# Side-chain changes in a minibinder against a bacterial cupin domain-containing protein

The target is a cupin domain-containing protein from bacteria.

Target sequence: MAGIETGGFDAPDESRTPERSKIDIVRMGSTTAARFSFQPGWKWSECIKPVAGTDSCQARHVGVVQSGRLHVTHEDGTEAEVGPGNAYVIEPGHDAWVVGDEDYVAFEFETRSVEDYAKGS

Starting binder sequence: QNYSDREMYENAKIVGQIMLKYAKDKGLKHASNAAFIKSMSDKDKLEFARWAHKNYPKEIAKTGMSEKELADFLDKMYDFFQHLHV

A model of the two together, with the target as the first chain:
């Protein structure tokens, strides 16, 4: 494992374009970075839920907002809205949608254990 | 059969909703569509495809997929989930 790993979101290891979305993935050993770009009108429960087949998003998100605004609701009854420069942790069990008429752009990071990384997920 | 990202997403959306109904109708465990597909044999996939064509013909017609194409599509849909991160 190299002591320094880098990548760029303009040449990502993967990109996906779900409805109203672009997700750019950079893999750095056990750490994955993502740039999420959501267009106005994006809502997880409308755009992603039918594909995922879960009642709510079960991913854990740790990140920071570059631009735009996202409203988040959690099954525990809490809500928050995040915008430029806000950092966040969003636990599994949430829904979210873009606020306003600007694209939402955020960067997220996830570190996996050696065991999880070795599974190739 | 190759699908553009847009076609992949739209087909996966239709199929994913039908898959929830299938799991409920058959009393099968369903943690997520990805986990459900992962548990299916080739025979299970074809059985799902036949059931979907019978019970949701209007929805399946929107995909343009035959029974065999739909069964094969489940593997592509699984790969789509592996890289979706949302």
């Amino acid at each position: 494992m190299a002591g320094i790993e880098t990548g760029g979101f303009d040449a990502p290891d993967e990109s996906r374009t779900p409805e109203r979305s672009k997700i750019d993935i950079v893999r750095m050993g056990s750490t994955t970075a993502a740039r999420f770009s959501f267009q106005p009108g994006w809502k997880w429960s409308e755009c992603i839920k039918p594909v995922a087949g879960t009642d709510s998003c079960q991913a854990r998100h740790v990140g920071v907002v570059q631009s735009g605004r996202l409203h988040v609701t959690h099954e525990d009854g809490t809500e928050a809205e995040v915008g430029p420069g806000n950092a966040y942790v969003i636990e599994p069990g949430h829904d979210a949608w873009v606020v306003g008429d600007e694209d939402y752009v955020a960067f997220e990071f996830e570190t996996r254990s050696v065991e999880d990384y070795a599974k190739g997920s | 059969q190759n699908y553009s990202d847009r076609e992949m997403y739209e087909n996966a959306k239709i199929v994913g909703q039908i898959m929830l109904k299938y799991a409920k109708d058959k009393g099968l465990k369903h943690a997520s569509n990805a986990a459900f597909i992962k548990s299916m044999s080739d025979k299970d996939k074809l059985e799902f495809a036949r059931w979907a064509h019978k019970n949701y013909p209007k929805e399946i017609a929107k995909t343009g997929m035959s029974e065999k194409e739909l069964a094969d599509f489940l593997d592509k849909m699984y790969d789509f989930f592996q890289h979706l991160h949302v």

All structures and effects on binding described here are computational predictions, not measurements.

## Step 1

The binder receives arginine in place of Ala31, a loop residue that only grazes the target's Gly53 and Thr54. The predicted effect is neutral, and the starting binder remains the parent sequence. Arginine stays just as marginal to those residues, so its length and charge seem to find no use here.

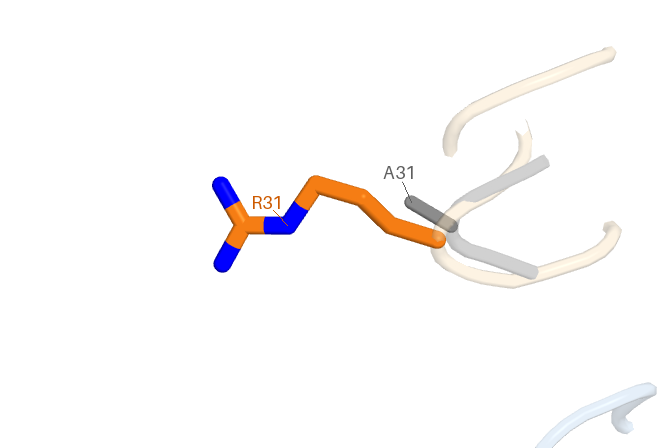
Arginine in place of Ala31, with the old side chain gray and the new one orange; target residues, blue in these close-ups, are too distant to appear. Here and below, any dashes link polar atoms that lie close in one sampled model; the discussion ignores those that don't recur across predictions.

## Step 2

This variant has threonine in place of His30, a loop residue that rests against the target's Gly53. The modelled interface deteriorates, and the change is dropped. No reliable binding position emerges for the variant. Glycine leaves the target's backbone exposed, and a flat ring may cover it better than a short, branched side chain.

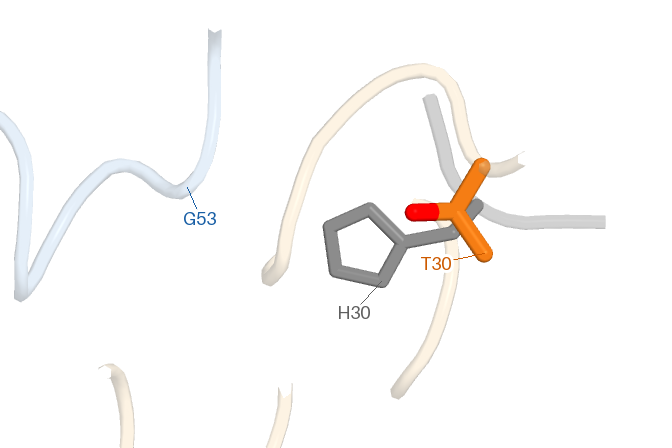
Threonine in place of His30, beside the target's Gly53.

## Step 3

Lysine is tried in place of Met77, in the binder's fifth helix, where methionine makes only glancing contact with the target's Val51. The variant comes out behind in the prediction, so Met77 stays. The new contacts are uncertain, but a charge may be poorly suited to the edge of a nonpolar contact, or may disturb the binder's own packing.

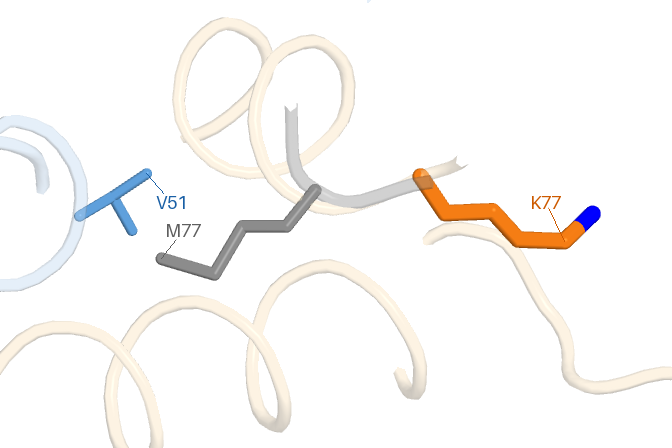
Lysine in place of Met77, overlaid on the parent complex near the target's Val51.

## Step 4

Two changes come together: aspartate in place of Lys13 and tyrosine in place of His83. Lys13, in the binder's first helix, forms a salt bridge with the target's Glu19 and lies against its Pro50 and Val51. His83, in the fifth helix, touches and hydrogen-bonds to the target's Glu14.

The predicted effect is strongly negative, and neither change is kept. The variant cannot be placed with confidence. Aspartate would plausibly turn attraction to Glu19 into repulsion, although this step alone cannot separate the two changes.

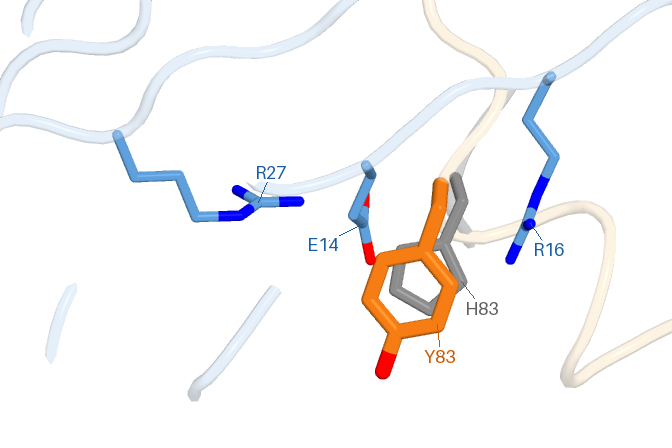
Tyrosine in place of His83, overlaid on the parent complex with the target's Glu14, Arg16 and Arg27.

## Step 5

The binder's C-terminal tail takes arginine in place of Leu84, which sits against the target's Pro18 and Ile48. The modelled interface deteriorates sharply, and leucine is retained. No dependable arrangement is predicted, possibly because a charged group would have to shed water to occupy this nonpolar site.

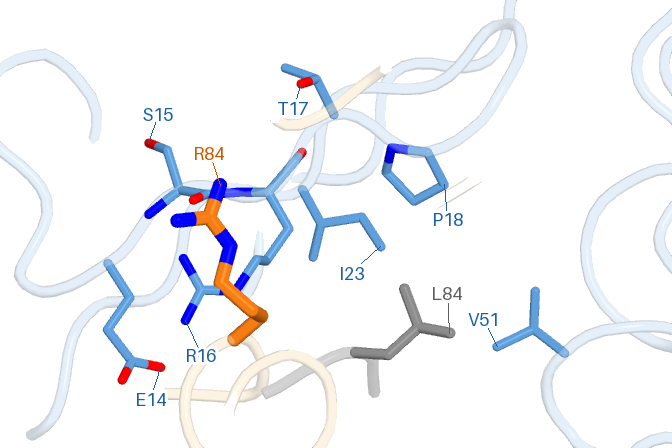
Arginine in place of Leu84, overlaid on the parent complex among target residues including Arg16, Pro18, Ile23 and Val51.

## Step 6

This step combines histidine in place of Phe81 with lysine in place of Val86. Phe81, in the fifth helix, covers the target's Val51 and Ala52, while the terminal Val86 nestles against Ile23, Phe36 and Phe38 on the target's strands.

The pair comes out far behind in the prediction and is discarded. Its contacts are unresolved. Both changes bring polar groups to hydrophobic surfaces, so either or both could be responsible.

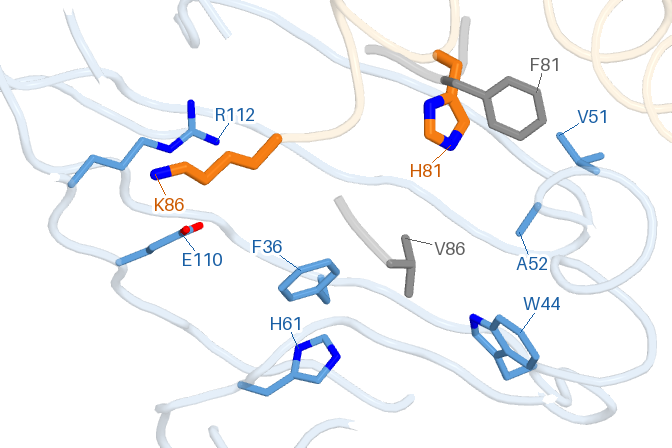
Lysine in place of Val86 and histidine in place of Phe81, overlaid on the parent complex with target residues including Phe36, Trp44, Val51 and Ala52.

## Step 7

The third helix receives glutamate in place of Asp44, which has no persistent contact with the target. The modelled interface is about as good as before, and the parent sequence stands. Glutamate also lacks a steady partner, as expected of a conservative change outside the interface. The binder's Leu84 gains contact with the target's Ile23, without evident benefit.

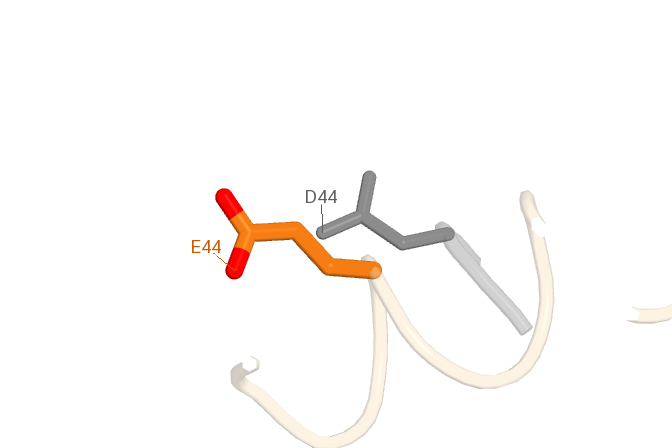
Glutamate in place of Asp44, with no target residue near enough to show.

## Step 8

The changes are proline in place of Gln17 and aspartate in place of Ala31. Gln17, in the first helix, leans on the target's Pro50, and Ala31 skims its Gly53 and Thr54.

The predicted effect is strongly positive, and this variant becomes the parent sequence. Pro17 still meets Pro50, Asp31 remains peripheral, and the binder's Leu84 picks up the target's Ile23, as it did without benefit in step 7. These contacts do not explain the gain. Proline might reshape the helix or fit closely against Pro50, but the changes are not separated here.

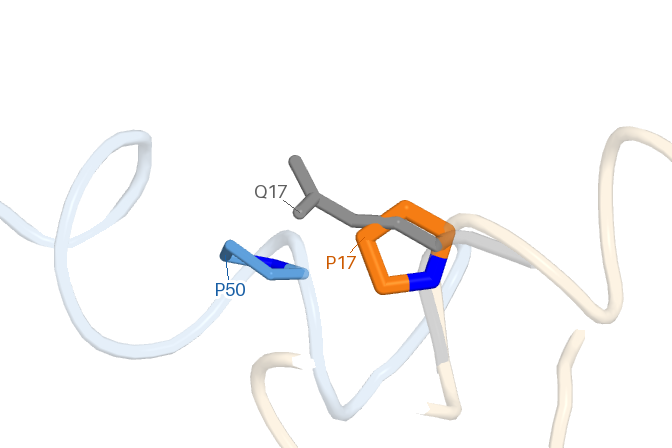
Proline in place of Gln17, beside the target's Pro50.

## Step 9

Glycine in place of Asp5 is paired with arginine in place of His30. In the parent sequence, Asp5 of the first helix lies against the target's Arg16, and His30 against its Gly53.

The modelled interface deteriorates greatly, so both changes are set aside. The variant has no trustworthy placement. Glycine removes a negative charge beside Arg16 and may loosen the helix, while losing the histidine ring already appeared costly in step 2. Both may contribute.

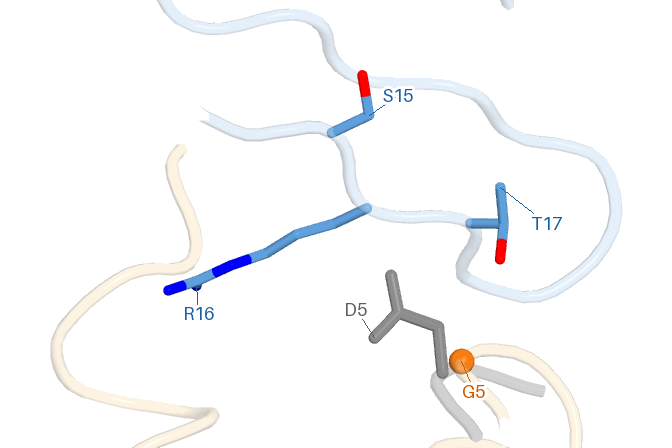
Glycine in place of Asp5, with the target's Ser15, Arg16 and Thr17.

## Step 10

The fifth helix takes tyrosine in place of Phe80, whose ring now rests on the target's Arg16. The variant comes out ahead in the prediction and is adopted as the parent sequence. Tyrosine keeps the same contact, with no new hydrogen bond to account for the gain. A more polar ring may simply suit the charged neighbour better.

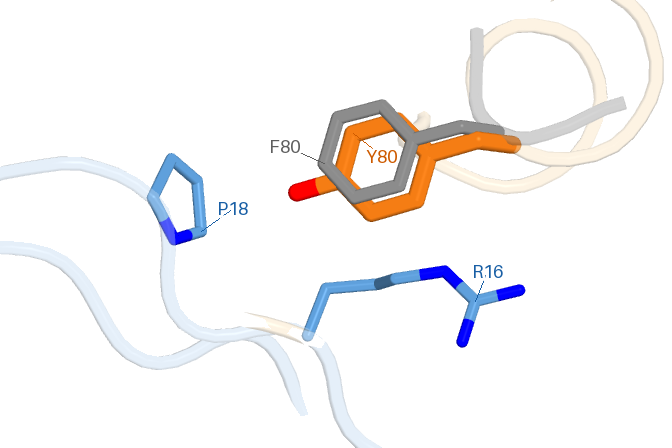
Tyrosine in place of Phe80, with the target's Arg16 and Pro18.

## Step 11

Isoleucine is introduced in place of Asn33, in the second helix. The asparagine side chain hydrogen-bonds to the backbone of the target's Val51, and the residue also touches the target's Ala52, sharing a backbone-to-backbone hydrogen bond with it.

The predicted effect is large and negative, and Asn33 is kept. No clear binding mode remains. Isoleucine's side chain cannot form hydrogen bonds, and its branched bulk probably hinders the close approach of the two backbones.

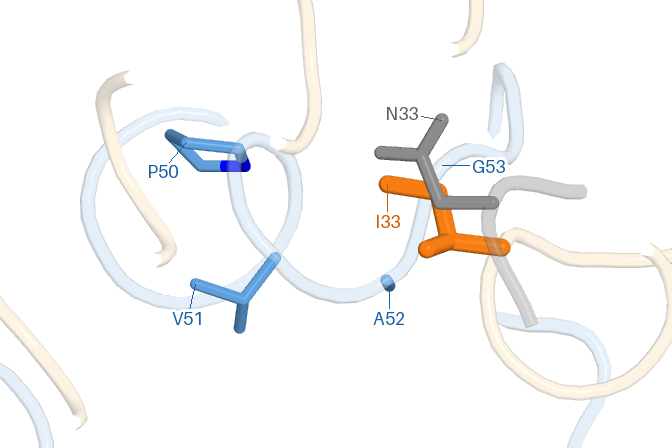
Isoleucine in place of Asn33, with the target's Pro50, Val51, Ala52 and Gly53.

## Step 12

Tyrosine in place of His83 is now tested alone. In the parent sequence, the histidine touches the target's Glu14 and hydrogen-bonds to its Arg27.

The variant comes out level in the prediction and is not carried forward. Tyrosine lies instead against the target's Ile25, Thr32, Thr111, Arg112 and Ser113, apparently an even trade. This tolerance points to aspartate at position 13 as the main liability in step 4, although the parent sequence has since changed.

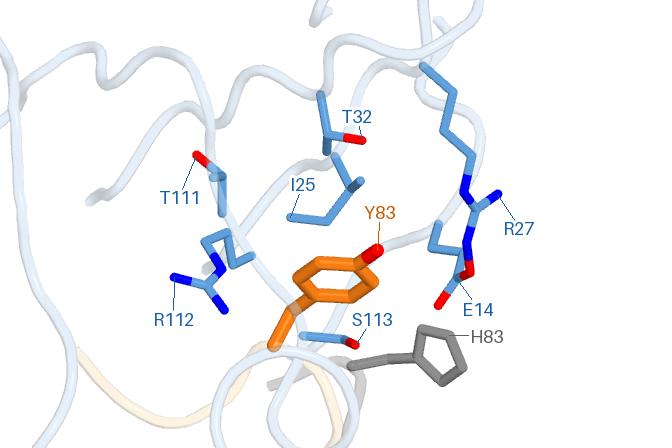
Tyrosine in place of His83, among target residues including Glu14, Ile25, Arg27 and Arg112.

## Step 13

Alanine returns in place of Asp31, which lies at the fringe of the target's Gly53 and Thr54. The predicted effect is neutral, and Asp31 stays in the parent sequence. Alanine makes the same faint contacts. Because this reversal costs nothing evident, the gain in step 8 most likely comes from Pro17.

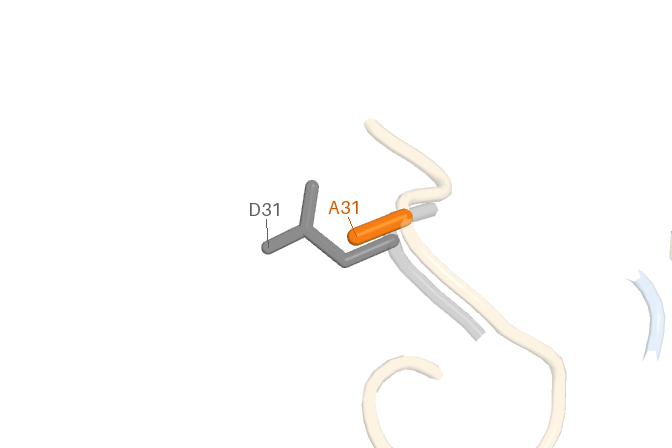
Alanine in place of Asp31, with no target residue within drawing distance.

## Step 14

The binder receives serine in place of His83, the partner of the target's Glu14 and Arg27. The modelled interface holds steady, leaving the parent sequence as it is. Serine forms a hydrogen bond to the target's Arg16 instead, suggesting that this position offers alternative partners to side chains of quite different sizes.

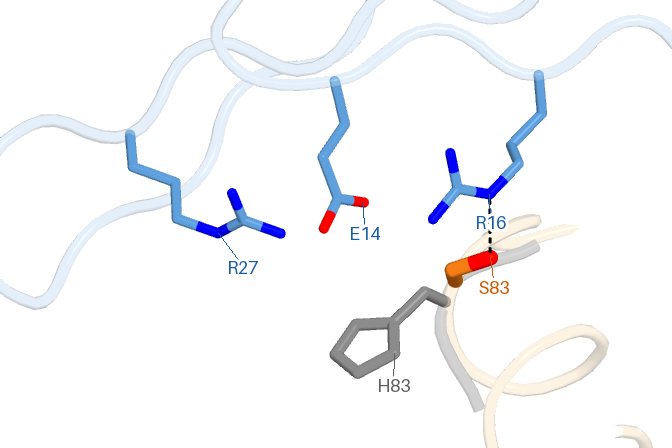
Serine in place of His83, with the target's Glu14, Arg16 and Arg27.

## Step 15

Methionine in place of Pro17 accompanies isoleucine in place of Asn33. Pro17 contacts the target's Pro50, and Asn33 hydrogen-bonds to the target's backbone at Val51 and Ala52.

This variant falls far behind in the prediction and is not retained. Its position on the target is uncertain. Isoleucine alone produced a large loss in step 11 and could suffice here, so the effect of methionine cannot be read.

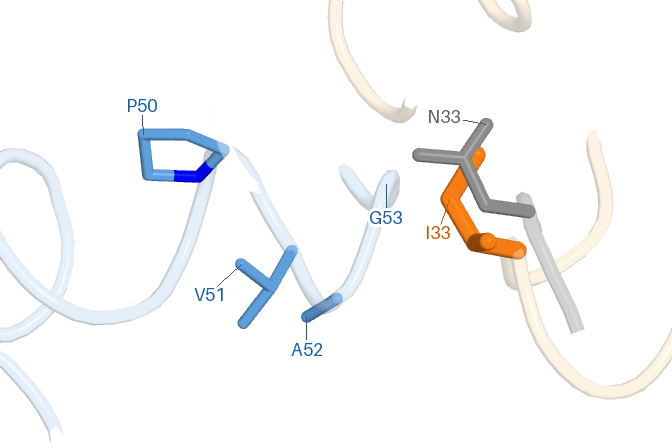
Isoleucine in place of Asn33, beside the target's segment from Pro50 to Gly53.

## Step 16

The fifth helix receives isoleucine in place of Phe81, which sits against the target's Val51. The modelled interface improves, and the change enters the parent sequence.

Isoleucine preserves the Val51 contact. Elsewhere, the binder's Asn33 gains a hydrogen bond to the backbone of the target's Pro50, Tyr80 reaches Val51, and the backbone of His83 hydrogen-bonds to the target's Arg16. A smaller side chain that is still hydrophobic may let its neighbours settle closer, whereas the histidine of step 6 is smaller but polar.

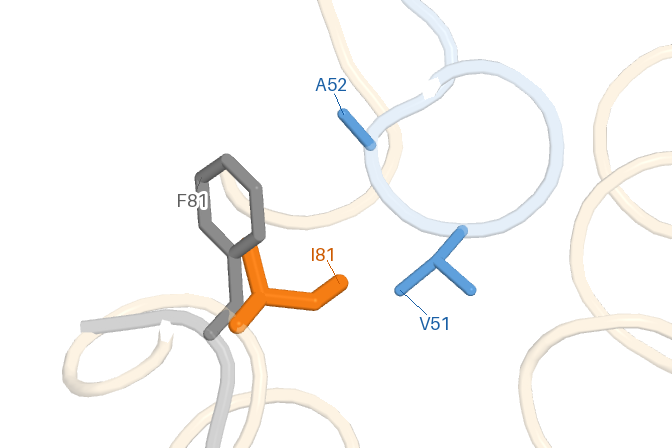
Isoleucine in place of Phe81, with the target's Val51 and Ala52.

## Step 17

Glycine in place of His83 is combined with asparagine in place of His85. His83 touches the target's Glu14 and bonds through its backbone to Arg16, while His85, in the tail, rests on the target's Ile25.

The predicted effect is negative, and the parent sequence is kept. Gly83 only brushes the target's Glu14, Arg16, Ile23 and Ile25, and Asn85 scarcely reaches its Ala59 and His61. The binder also loses the salt bridge from Asp5 to Arg16 and the hydrogen bonds from Tyr9 to Glu19 and from Asn33 to the Pro50 backbone. Since position 83 tolerates serine and tyrosine, the cause may be glycine's flexibility, the lost packing of His85, or both.

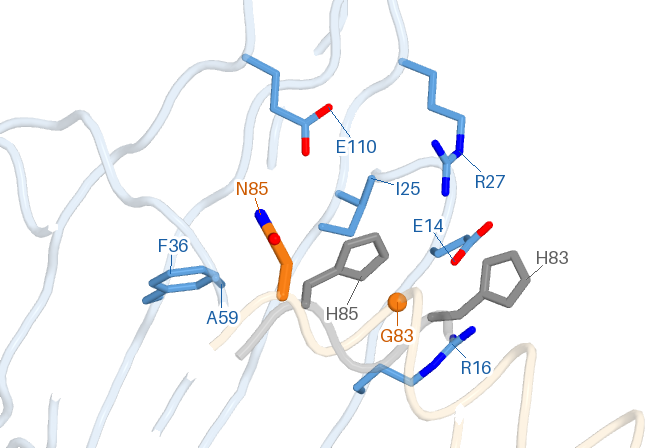
Asparagine in place of His85 and glycine in place of His83, with target residues including Glu14, Arg16, Ile25 and Ala59.

## The resulting design and what the predictions favor

The best design is the variant from step 16, which carries Pro17, Asp31, Tyr80 and Ile81. Its interface is modelled with confidence, and it comes out far ahead of the starting binder in the prediction.

Final binder sequence: QNYSDREMYENAKIVGPIMLKYAKDKGLKHDSNAAFIKSMSDKDKLEFARWAHKNYPKEIAKTGMSEKELADFLDKMYDYIQHLHV

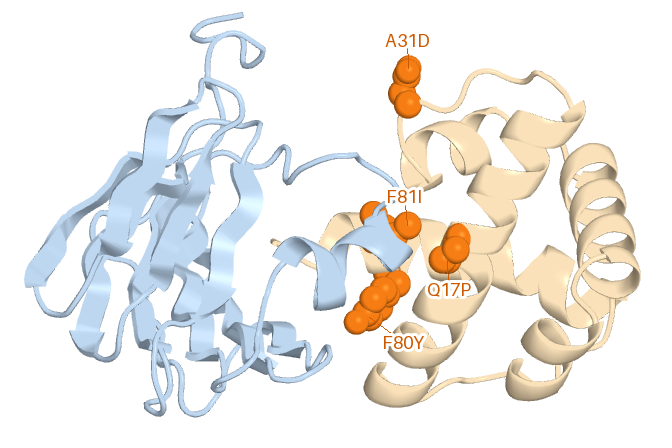
The whole final complex, with the target pale blue, the binder pale orange and side chains that differ from the start as orange spheres.

The predictions favor a binder that closely surrounds the target's segment from Pro50 to Gly53. On the binder, this means proline at 17 against Pro50, histidine at 30 over Gly53, asparagine at 33 to bond with the backbone, and a compact hydrophobic residue at 81 against Val51. The binder's Tyr9 and Ala12 also contact Val51 but are never varied.

Near the target's Arg16 and Glu19, the preferred binder has tyrosine at 80 and complementary charges at Asp5 and Lys13. Its tail places Leu84 against the target's Ile48, His85 against Ile25, and Val86 in the hydrophobic patch of Ile23, Phe36 and Phe38. The evidence for positions 5, 13, 85 and 86 comes only from paired changes and is less certain.

Binder positions 31 and 44 tolerate the changes tried, and 83 accepts histidine, tyrosine or serine. The predictions argue against positive charge at 77 or 84 and against a branched nonpolar residue at 33, and probably also against an acid facing the target's Glu19 or a charged side chain at 86.